The starting design is a nanobody that sits against a helical face and neighboring loop of its target, a sensory box histidine kinase/response regulator from Legionella.

Target sequence: MTAKLRILIVEDNAIAAKVLRNHCLKAGFAVDHATGAKAALKFLLQKHYRLILMDLGLADGDGRTLTQWIRGEKNLNQSTAIIVISAHMDETLKHACLAAGANEVLVKPVSRIILDKLLRDSQ

Starting nanobody: QVQLQESGGGLVQAGGSLKLSCTASGLWPSFKELGWFRQIARKKREFVASIIVEFDYTNYLDSVKGRFIISRDDAKNTLYLQMNSLKPEDTAVYYCAANTKNLDIRKSTDYVYWGQGTQVTVSS

Here is the predicted structure of the unmutated complex.
């Protein structure tokens, strides 16, 4: 028996966050939900995560800037997988997110098939 | 050459207040992390408070939370520490510190730029 792996959801939309949280819980993960950049920083300074689901548009910050911060030397989640999920994406923004340290960029709405595969690969 | 200079220390009675300032001679726009540490005689420097500049995210030592307020004025290249409800155990040399990288904001060994310190003495 092993302790549950933990996912951080950074999302200010309550409905979107609830959908993601329910999928992660059903897949056997523990879940923390941050409604913004400051809330995410509180979690990131205290806990290690298996996966971070990162919305770009946050009321108190930018998910890309937060992604870049997470990759800082000696940060607890420096090498944690980060999947950016965004309402709009073009090739310029996608490349900027990857350069900031995201592992993958997905466009909303994220299909259940893609999300389920992502969660299985994170086990 | 970058210098950090603290001011505002002094002698105060328990329950009183002091406001420390720390002015930087350069690199201010490049600083990503700012902090206050203190050293009680013959002990290691203890974390007091810090800011992650990009997010204006503040952290505090538990024993000062609610009494101390870290803040900054970017126009003056100055970091502040407002210290309220001071106790004799707050007596220490207070140092400001800064870093141009995102490192551990609570660890003194991760900060590169340091002031010379200012003495705060709280009498009972």
């Amino acid at each position: 028996m092993t302790a549950k792996l933990r996912i951080l959801i950074v999302e200010d939309n309550a409905i979107a966050a609830k959908v993601l949280r329910n999928h992660c819980l059903k897949a056997g993960f523990a879940v923390d939900h941050a409604t913004g950049a400051k809330a995410a920083l509180k979690f990131l300074l205290q806990k290690h995560y298996r996966l971070i689901l990162m919305d770009l548009g946050l009321a108190d910050g930018d998910g890309r800037t937060l992604t870049q911060w997470i990759r800082g030397e000696k940060n607890l989640n420096q090498s944690t997988a980060i999947i950016v999920i965004s309402a709009h994406m073009d090739e310029t923004l996608k490349h900027a997110c990857l350069a900031a340290g995201a592992n993958e960029v997905l466009v909303k709405p994220v299909s259940r098939i893609i999300l389920d595969k992502l969660l299985r690969d994170s086990q | 050459q970058v210098q950090l200079q603290e001011s505002g220390g002094g002698l105060v009675q328990a329950g009183g207040s002091l406001k420390l300032s720390c002015t930087a001679s350069g690199l201010w726009p490049s600083f990503k992390e700012l902090g206050w540490f203190r050293q009680i005689a013959r002990k290691k420097r203890e974390f007091v408070a810090s800011i992650i500049v990009e997010f204006d995210y503040t952290n505090y030592l538990d024993s000062v939370k609610g009494r101390f307020i870290i803040s900054r004025d970017d126009a003056k290249n100055t970091l502040y520490l407002q210290m309220n409800s001071l106790k004799p155990e707050d007596t220490a040399v207070y140092y400001c510190a800064a870093n141009t990288k995102n490192l551990d904001i609570r660890k003194s060994t991760d900060y590169v730029y340091w002031g010379q310190g200012t003495q705060v003495t709280v009498s009972s």

Numbering runs sequentially along each chain. In the binder's CDR2, I52, E54, F55 and Y57 cover the helical face, around target L41 and W69. In CDR3, N102 also rests on W69, while L103 and D110 reach the target loop at E73 and K74. All structures and binding effects here are computed, and none has been tested experimentally.

## Trial 1: I52R/Y57T

Binder I52 lies against target W69, and Y57 spans target K38, L41, K42 and L45. Once I52R/Y57T is introduced, the predicted interaction weakens sharply, so the start remains the working design. No reliable pose emerges. A charge beside tryptophan and the loss of a broad ring could each disrupt the packing.

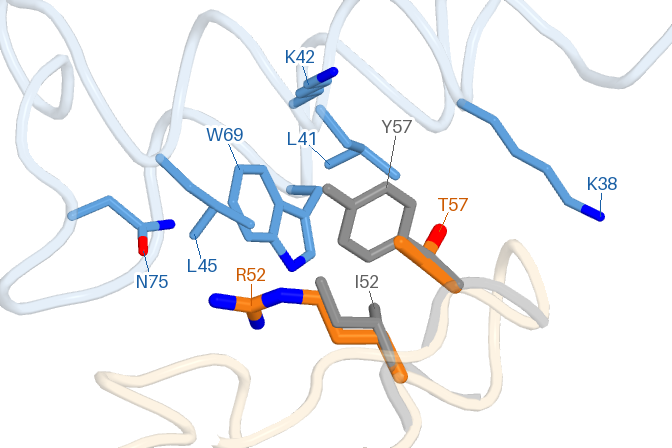
I52R/Y57T laid onto the earlier pose near target L41, L45 and W69, with old side chains gray, new ones orange and target residues blue. The close-ups each come from a single predicted structure, whose polar contacts are dashed; only those that persist from model to model count as bonds in the text.

## Trial 2: E54T/F55A/D110Q

Binder E54 touches target T65, F55 nestles among target A37, L41, T65, L66 and W69, and D110 forms a salt bridge with target K74. Set against the working design, this variant loses heavily on predicted binding and cannot be placed with confidence. Alanine would leave a mostly hydrophobic patch unfilled, though the other swaps may contribute.

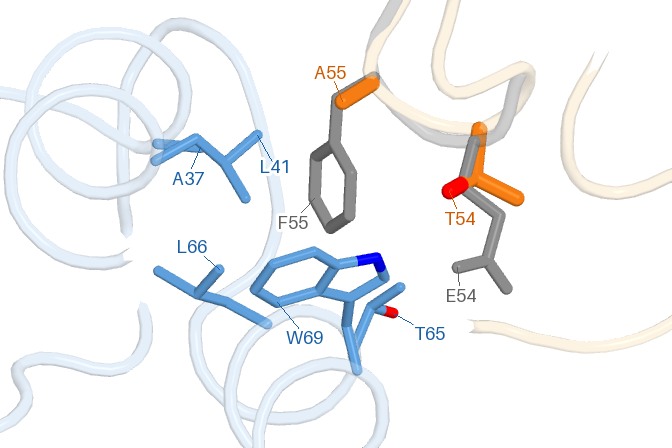
F55A and E54T overlaid on the earlier pose, with target A37, L41, T65, L66 and W69.

## Trial 3: Y57F/L103G

Binder Y57 lies along the target helix from K38 to L45, and L103 leans on target E73. Think of Y57F/L103G as an upgrade to predicted binding, and both swaps carry forward.

F57 keeps the same partners, while G103 only grazes the target. Binder I52 gains target L41, binder I105 meets target L45, and binder R106 hydrogen bonds to that leucine's backbone. Phenylalanine may better suit the leucines and nonpolar lysine stems, and glycine may let CDR3 settle closer.

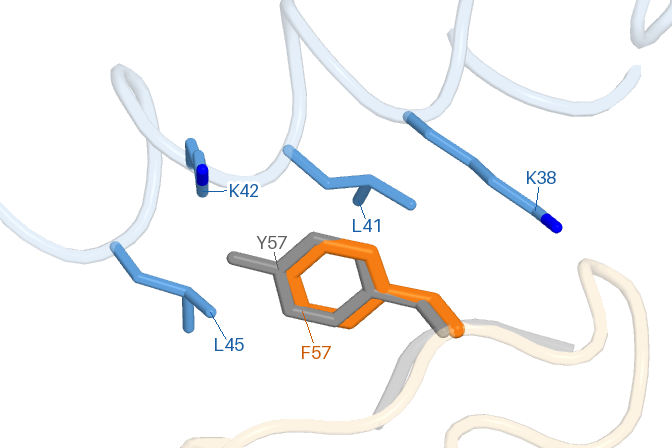
Y57F beside target K38, L41, K42 and L45.

## Trial 4: F55S/F57Y/I105T

Binder F55 fills the patch around target L41 and L66, F57 follows the K38 helix, and I105 touches target L45. Note that these swaps greatly weaken predicted affinity, leaving no dependable pose. Each puts a hydroxyl where a nonpolar side chain meets the target, which probably makes burial less favorable.

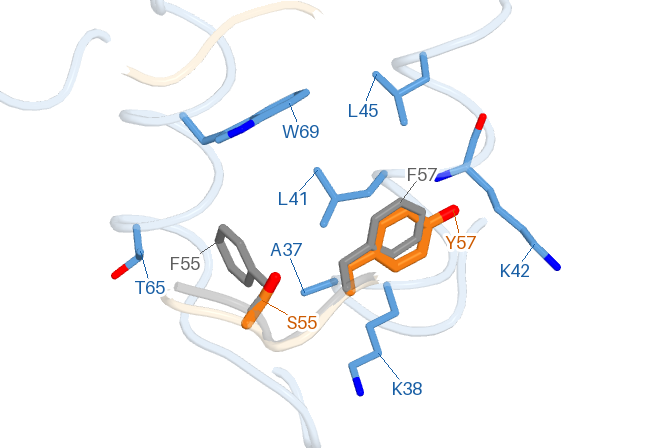
F55S and F57Y superimposed on the earlier pose, near target A37, L41, L45 and W69.

## Trial 5: F55D/R106Y

Binder F55 occupies its hydrophobic patch, while R106 touches target L45 and bonds to its backbone. With F55D/R106Y in place, the modeled interaction becomes much weaker and the binder's position is uncertain. Burying a charged aspartate among leucines is a likely cost, although its effect cannot be separated from the tyrosine's.

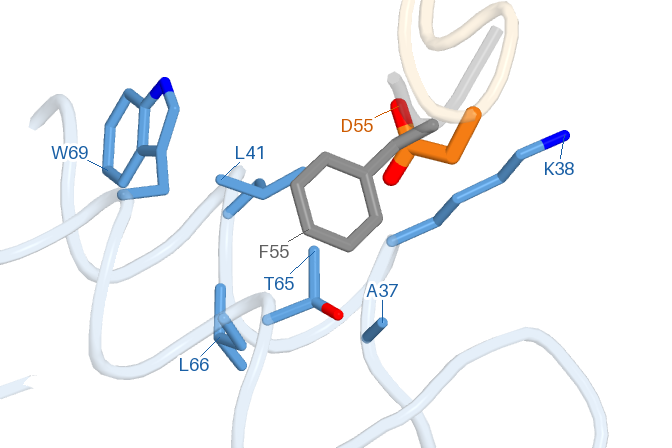
F55D laid onto the earlier pose among target A37, L41, T65, L66 and W69.

## Trial 6: D104N/R106L

Binder D104 brushes target L45 and N75, and R106 holds its hydrogen bond to target L45. In predicted binding against the working design, the advantage goes to the variant, which takes over.

N104 lightly touches target L45, K74 and N75, L106 has no stable contact, and binder T109 gains a backbone hydrogen bond to target K74. The arginine's bond appears dispensable, and a neutral amide may fit better beside the target loop.

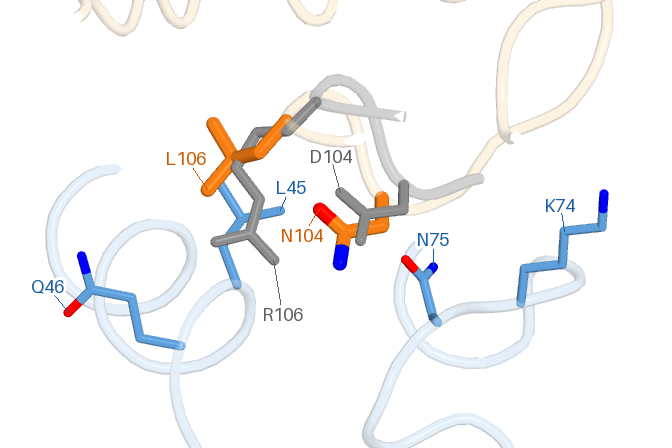
D104N/R106L with target L45, Q46, K74 and N75.

## Trial 7: F55L/I105W

Binder F55 sits between the target helices, and I105 rests on target L45. Consider F55L/I105W a major downgrade to expected binding, with no trustworthy pose. Both replacements are hydrophobic, so shape probably matters too: leucine may underfill one site, or tryptophan may crowd the other.

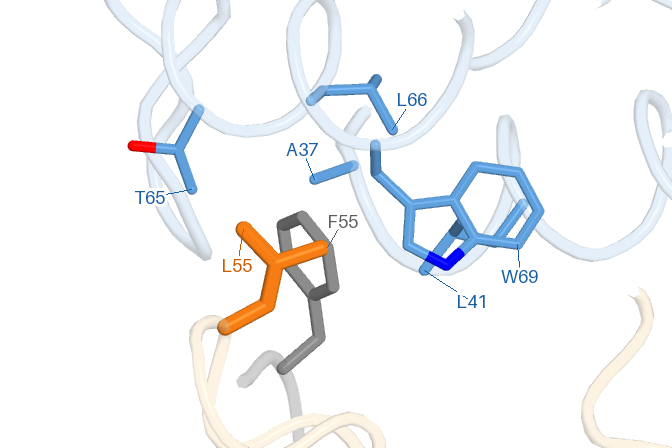
F55L with target A37, L41, T65, L66 and W69.

## Trial 8: K101R/N104D/T109S

Binder K101 makes a salt bridge with target E73, N104 skims target L45, K74 and N75, and T109 bonds through its backbone to target K74. These swaps lower predicted affinity substantially.

S109 keeps the backbone bond, but R101 loses the salt bridge and D104 only brushes target K74. The lost ion pair or the restored negative charge could be responsible.

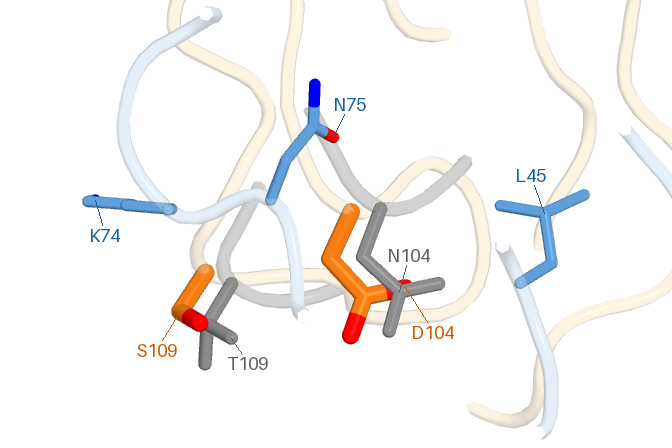
N104D and T109S near target L45, K74 and N75.

## Trial 9: D110G

Binder D110 now makes only glancing contact with target E73 and K74. Once D110G is introduced, the predicted interaction strengthens, and this lone swap joins the working design.

G110 has no lasting contact itself. Binder N104 gains hydrogen bonds to the backbone of target E73 and K74, and binder E33 gains one to target W69. Meanwhile, binder F55 loses contact with W69, and T109 loses its bond to target K74. Glycine seems to help indirectly, perhaps by letting CDR3 adjust to the target loop.

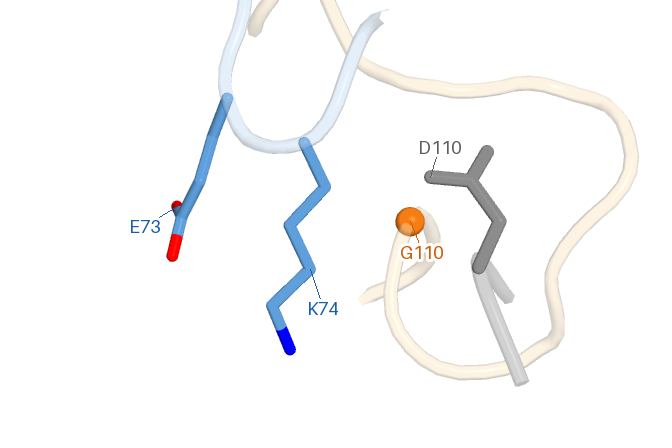
D110G beside target E73 and K74.

## Trial 10: G103Q/I105F

Binder G103 lightly contacts target W69, G72, E73 and N75, while I105 sits against target L45. Between this variant and the working design, predicted binding strongly favors the working design.

F105 keeps target L45 and adds W69, but Q103 makes little contact and binder N104 loses its backbone bond to target N75. The extra bulk may push CDR3 out of alignment.

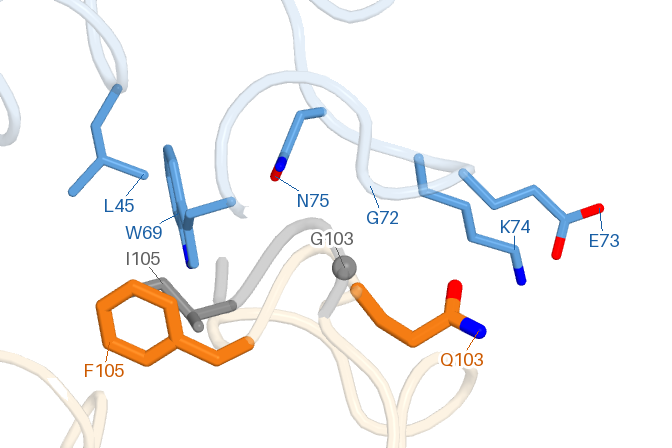
G103Q/I105F with target L45, W69 and the loop from G72 to N75.

## Trial 11: F57Y/T109S

Binder F57 covers target K38, L41, K42 and L45, and T109 scarcely reaches target K74. Think of F57Y/T109S as a downgrade to modeled binding.

Y57 loses target K42, binder E33 loses its bond to target W69, and S109 stays peripheral. The added hydroxyl may shift the ring on the helix, though serine could share the blame.

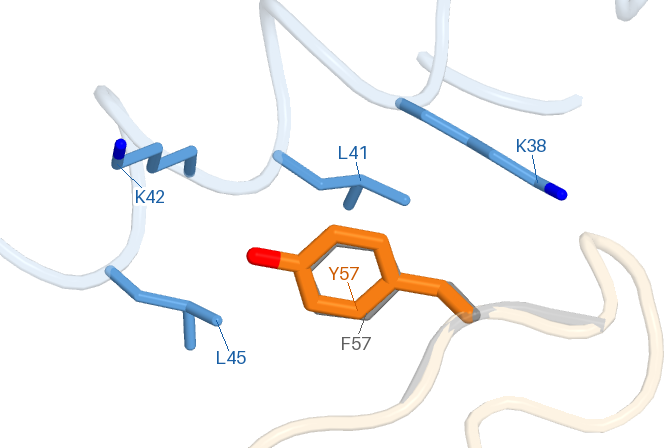
F57Y against target K38, L41, K42 and L45.

## Trial 12: I52A/N104G

Binder I52 contacts target L41 and W69, while N104 hydrogen bonds along target E73, K74 and N75. The pair of swaps cuts predicted affinity severely, and no convincing pose remains. Trimming these side chains plausibly loosens the hold on both the helices and the loop.

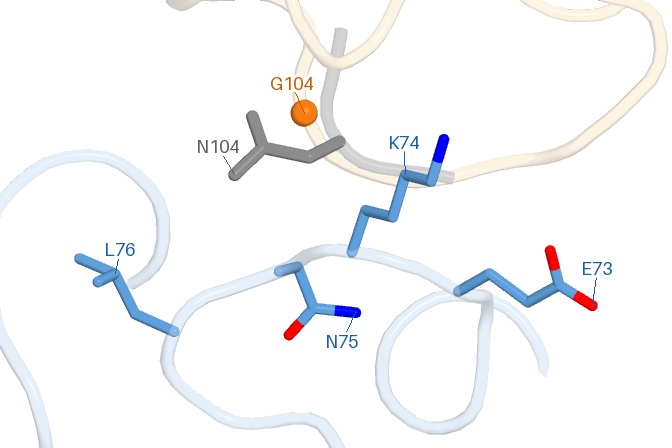
N104G with target E73, K74, N75 and L76.

## Trial 13: D56N/N59T/N104D

Binder D56 grazes target K38, N59 rests on target L45, and N104 grips the target loop. Once these swaps are made, the computed interaction weakens greatly, leaving the placement unresolved. Aspartate lacks asparagine's side-chain hydrogen bond donor, which could cost the bond to target K74's backbone, but the CDR2 swaps may also matter.

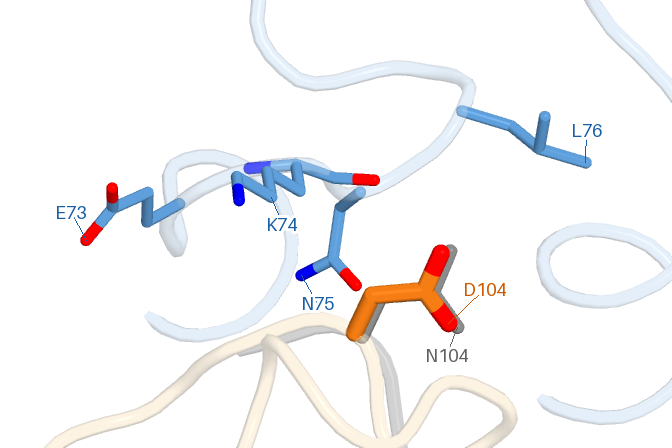
N104D overlaid on the earlier pose beside target E73, K74, N75 and L76.

## Trial 14: E33Q/E54D/T109E

Binder E33, in CDR1, hydrogen bonds to target W69, E54 touches target T65, and T109 brushes target K74. Compared with the working design, the variant has the advantage in predicted binding, and all three swaps are kept.

D54 stays on target T65, Q33 only skims target W69, and E109 finds no consistent partner. Binder F55 gains target G61. These contacts do not readily explain the improvement.

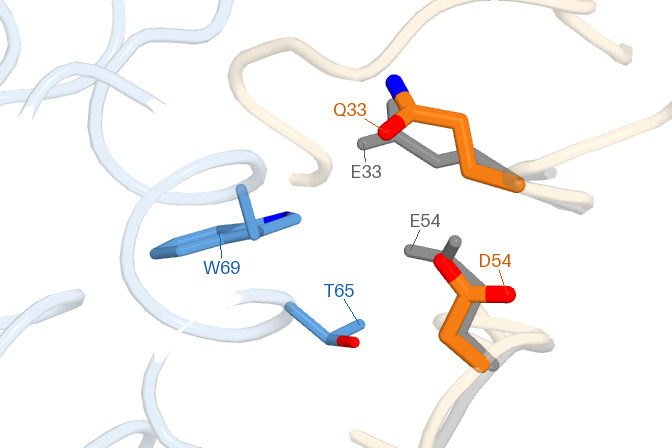
E54D and E33Q with target T65 and W69.

## Trial 15: F55L/N102T/N104G

Binder F55 contacts target A37, L41, G61, T65 and L66. N102 rests on target W69 and pairs backbones with E73, while N104 bonds along the same target loop. Count this combination as a large downgrade to predicted binding.

L55 picks up target W69 but loses A37 and G61, and binder D54 leaves target T65. T102 loses its backbone bond, and G104 gives up target K74, which binder E109 now touches. Both halves of the interface probably suffer.

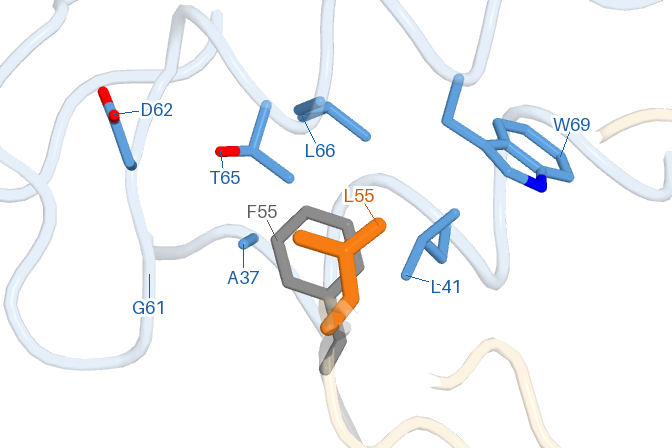
F55L among target A37, L41, G61, T65, L66 and W69.

## Trial 16: F55L/D56E/F57Y

Binder F55 and F57 cover the helical face, with D56 just reaching target K38. Note that these swaps leave predicted affinity far weaker.

L55 again trades target A37 and G61 for W69, Y57 again loses target K42, and binder D54 slips off target T65. E56 stays marginal. The recurring losses suggest that phenylalanine fits both sites better than these substitutes.

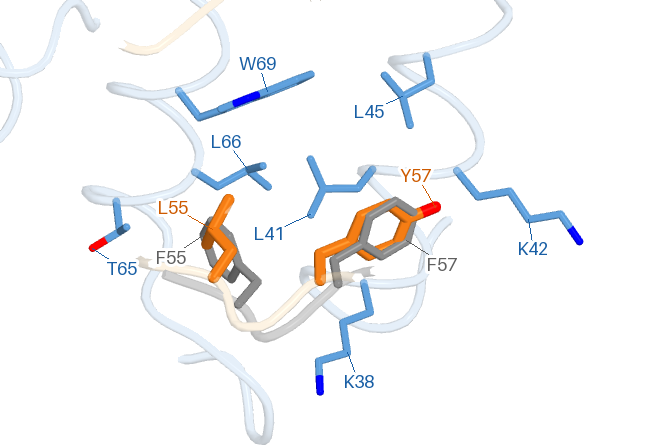
F55L and F57Y with target K38, L41, K42, L45, T65, L66 and W69.

## What the target wants

The best design comes from trial 14 and is predicted to bind far better than the start, with a confidently modeled interface. It carries E33Q/E54D/Y57F/L103G/D104N/R106L/T109E/D110G.

Final nanobody: QVQLQESGGGLVQAGGSLKLSCTASGLWPSFKQLGWFRQIARKKREFVASIIVDFDFTNYLDSVKGRFIISRDDAKNTLYLQMNSLKPEDTAVYYCAANTKNGNILKSEGYVYWGQGTQVTVSS

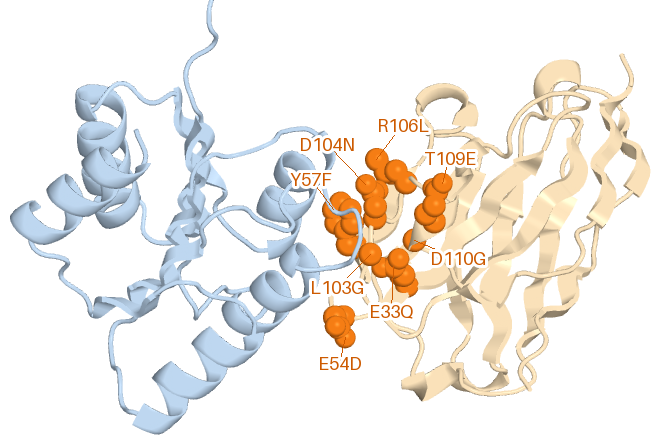
The final complex, with the target pale blue, the binder pale orange and side chains that differ from the start as orange spheres.

On the helices, the predictions favor well-fitted nonpolar side chains: phenylalanine at binder 55 between target A37, L41 and L66, another at 57 along target K38 to L45, and isoleucine at 52 against target L41 and W69. Binder N59, I105 and, in the final model, L106 gather around target L45, while D54 touches target T65.

At the target loop from E73 to N75, they favor hydrogen bonds from binder N102 and N104, with a neutral amide at 104. Glycines at binder 103 and 110 may give CDR3 the freedom to make those bonds.

Only D110G is tested alone, so the other preferences are inferred from combined swaps. With that caveat, the predictions argue against smaller or polar residues at binder 52 and 55, tyrosine at 57, aspartate or glycine at 104, and added bulk at 103 and 105.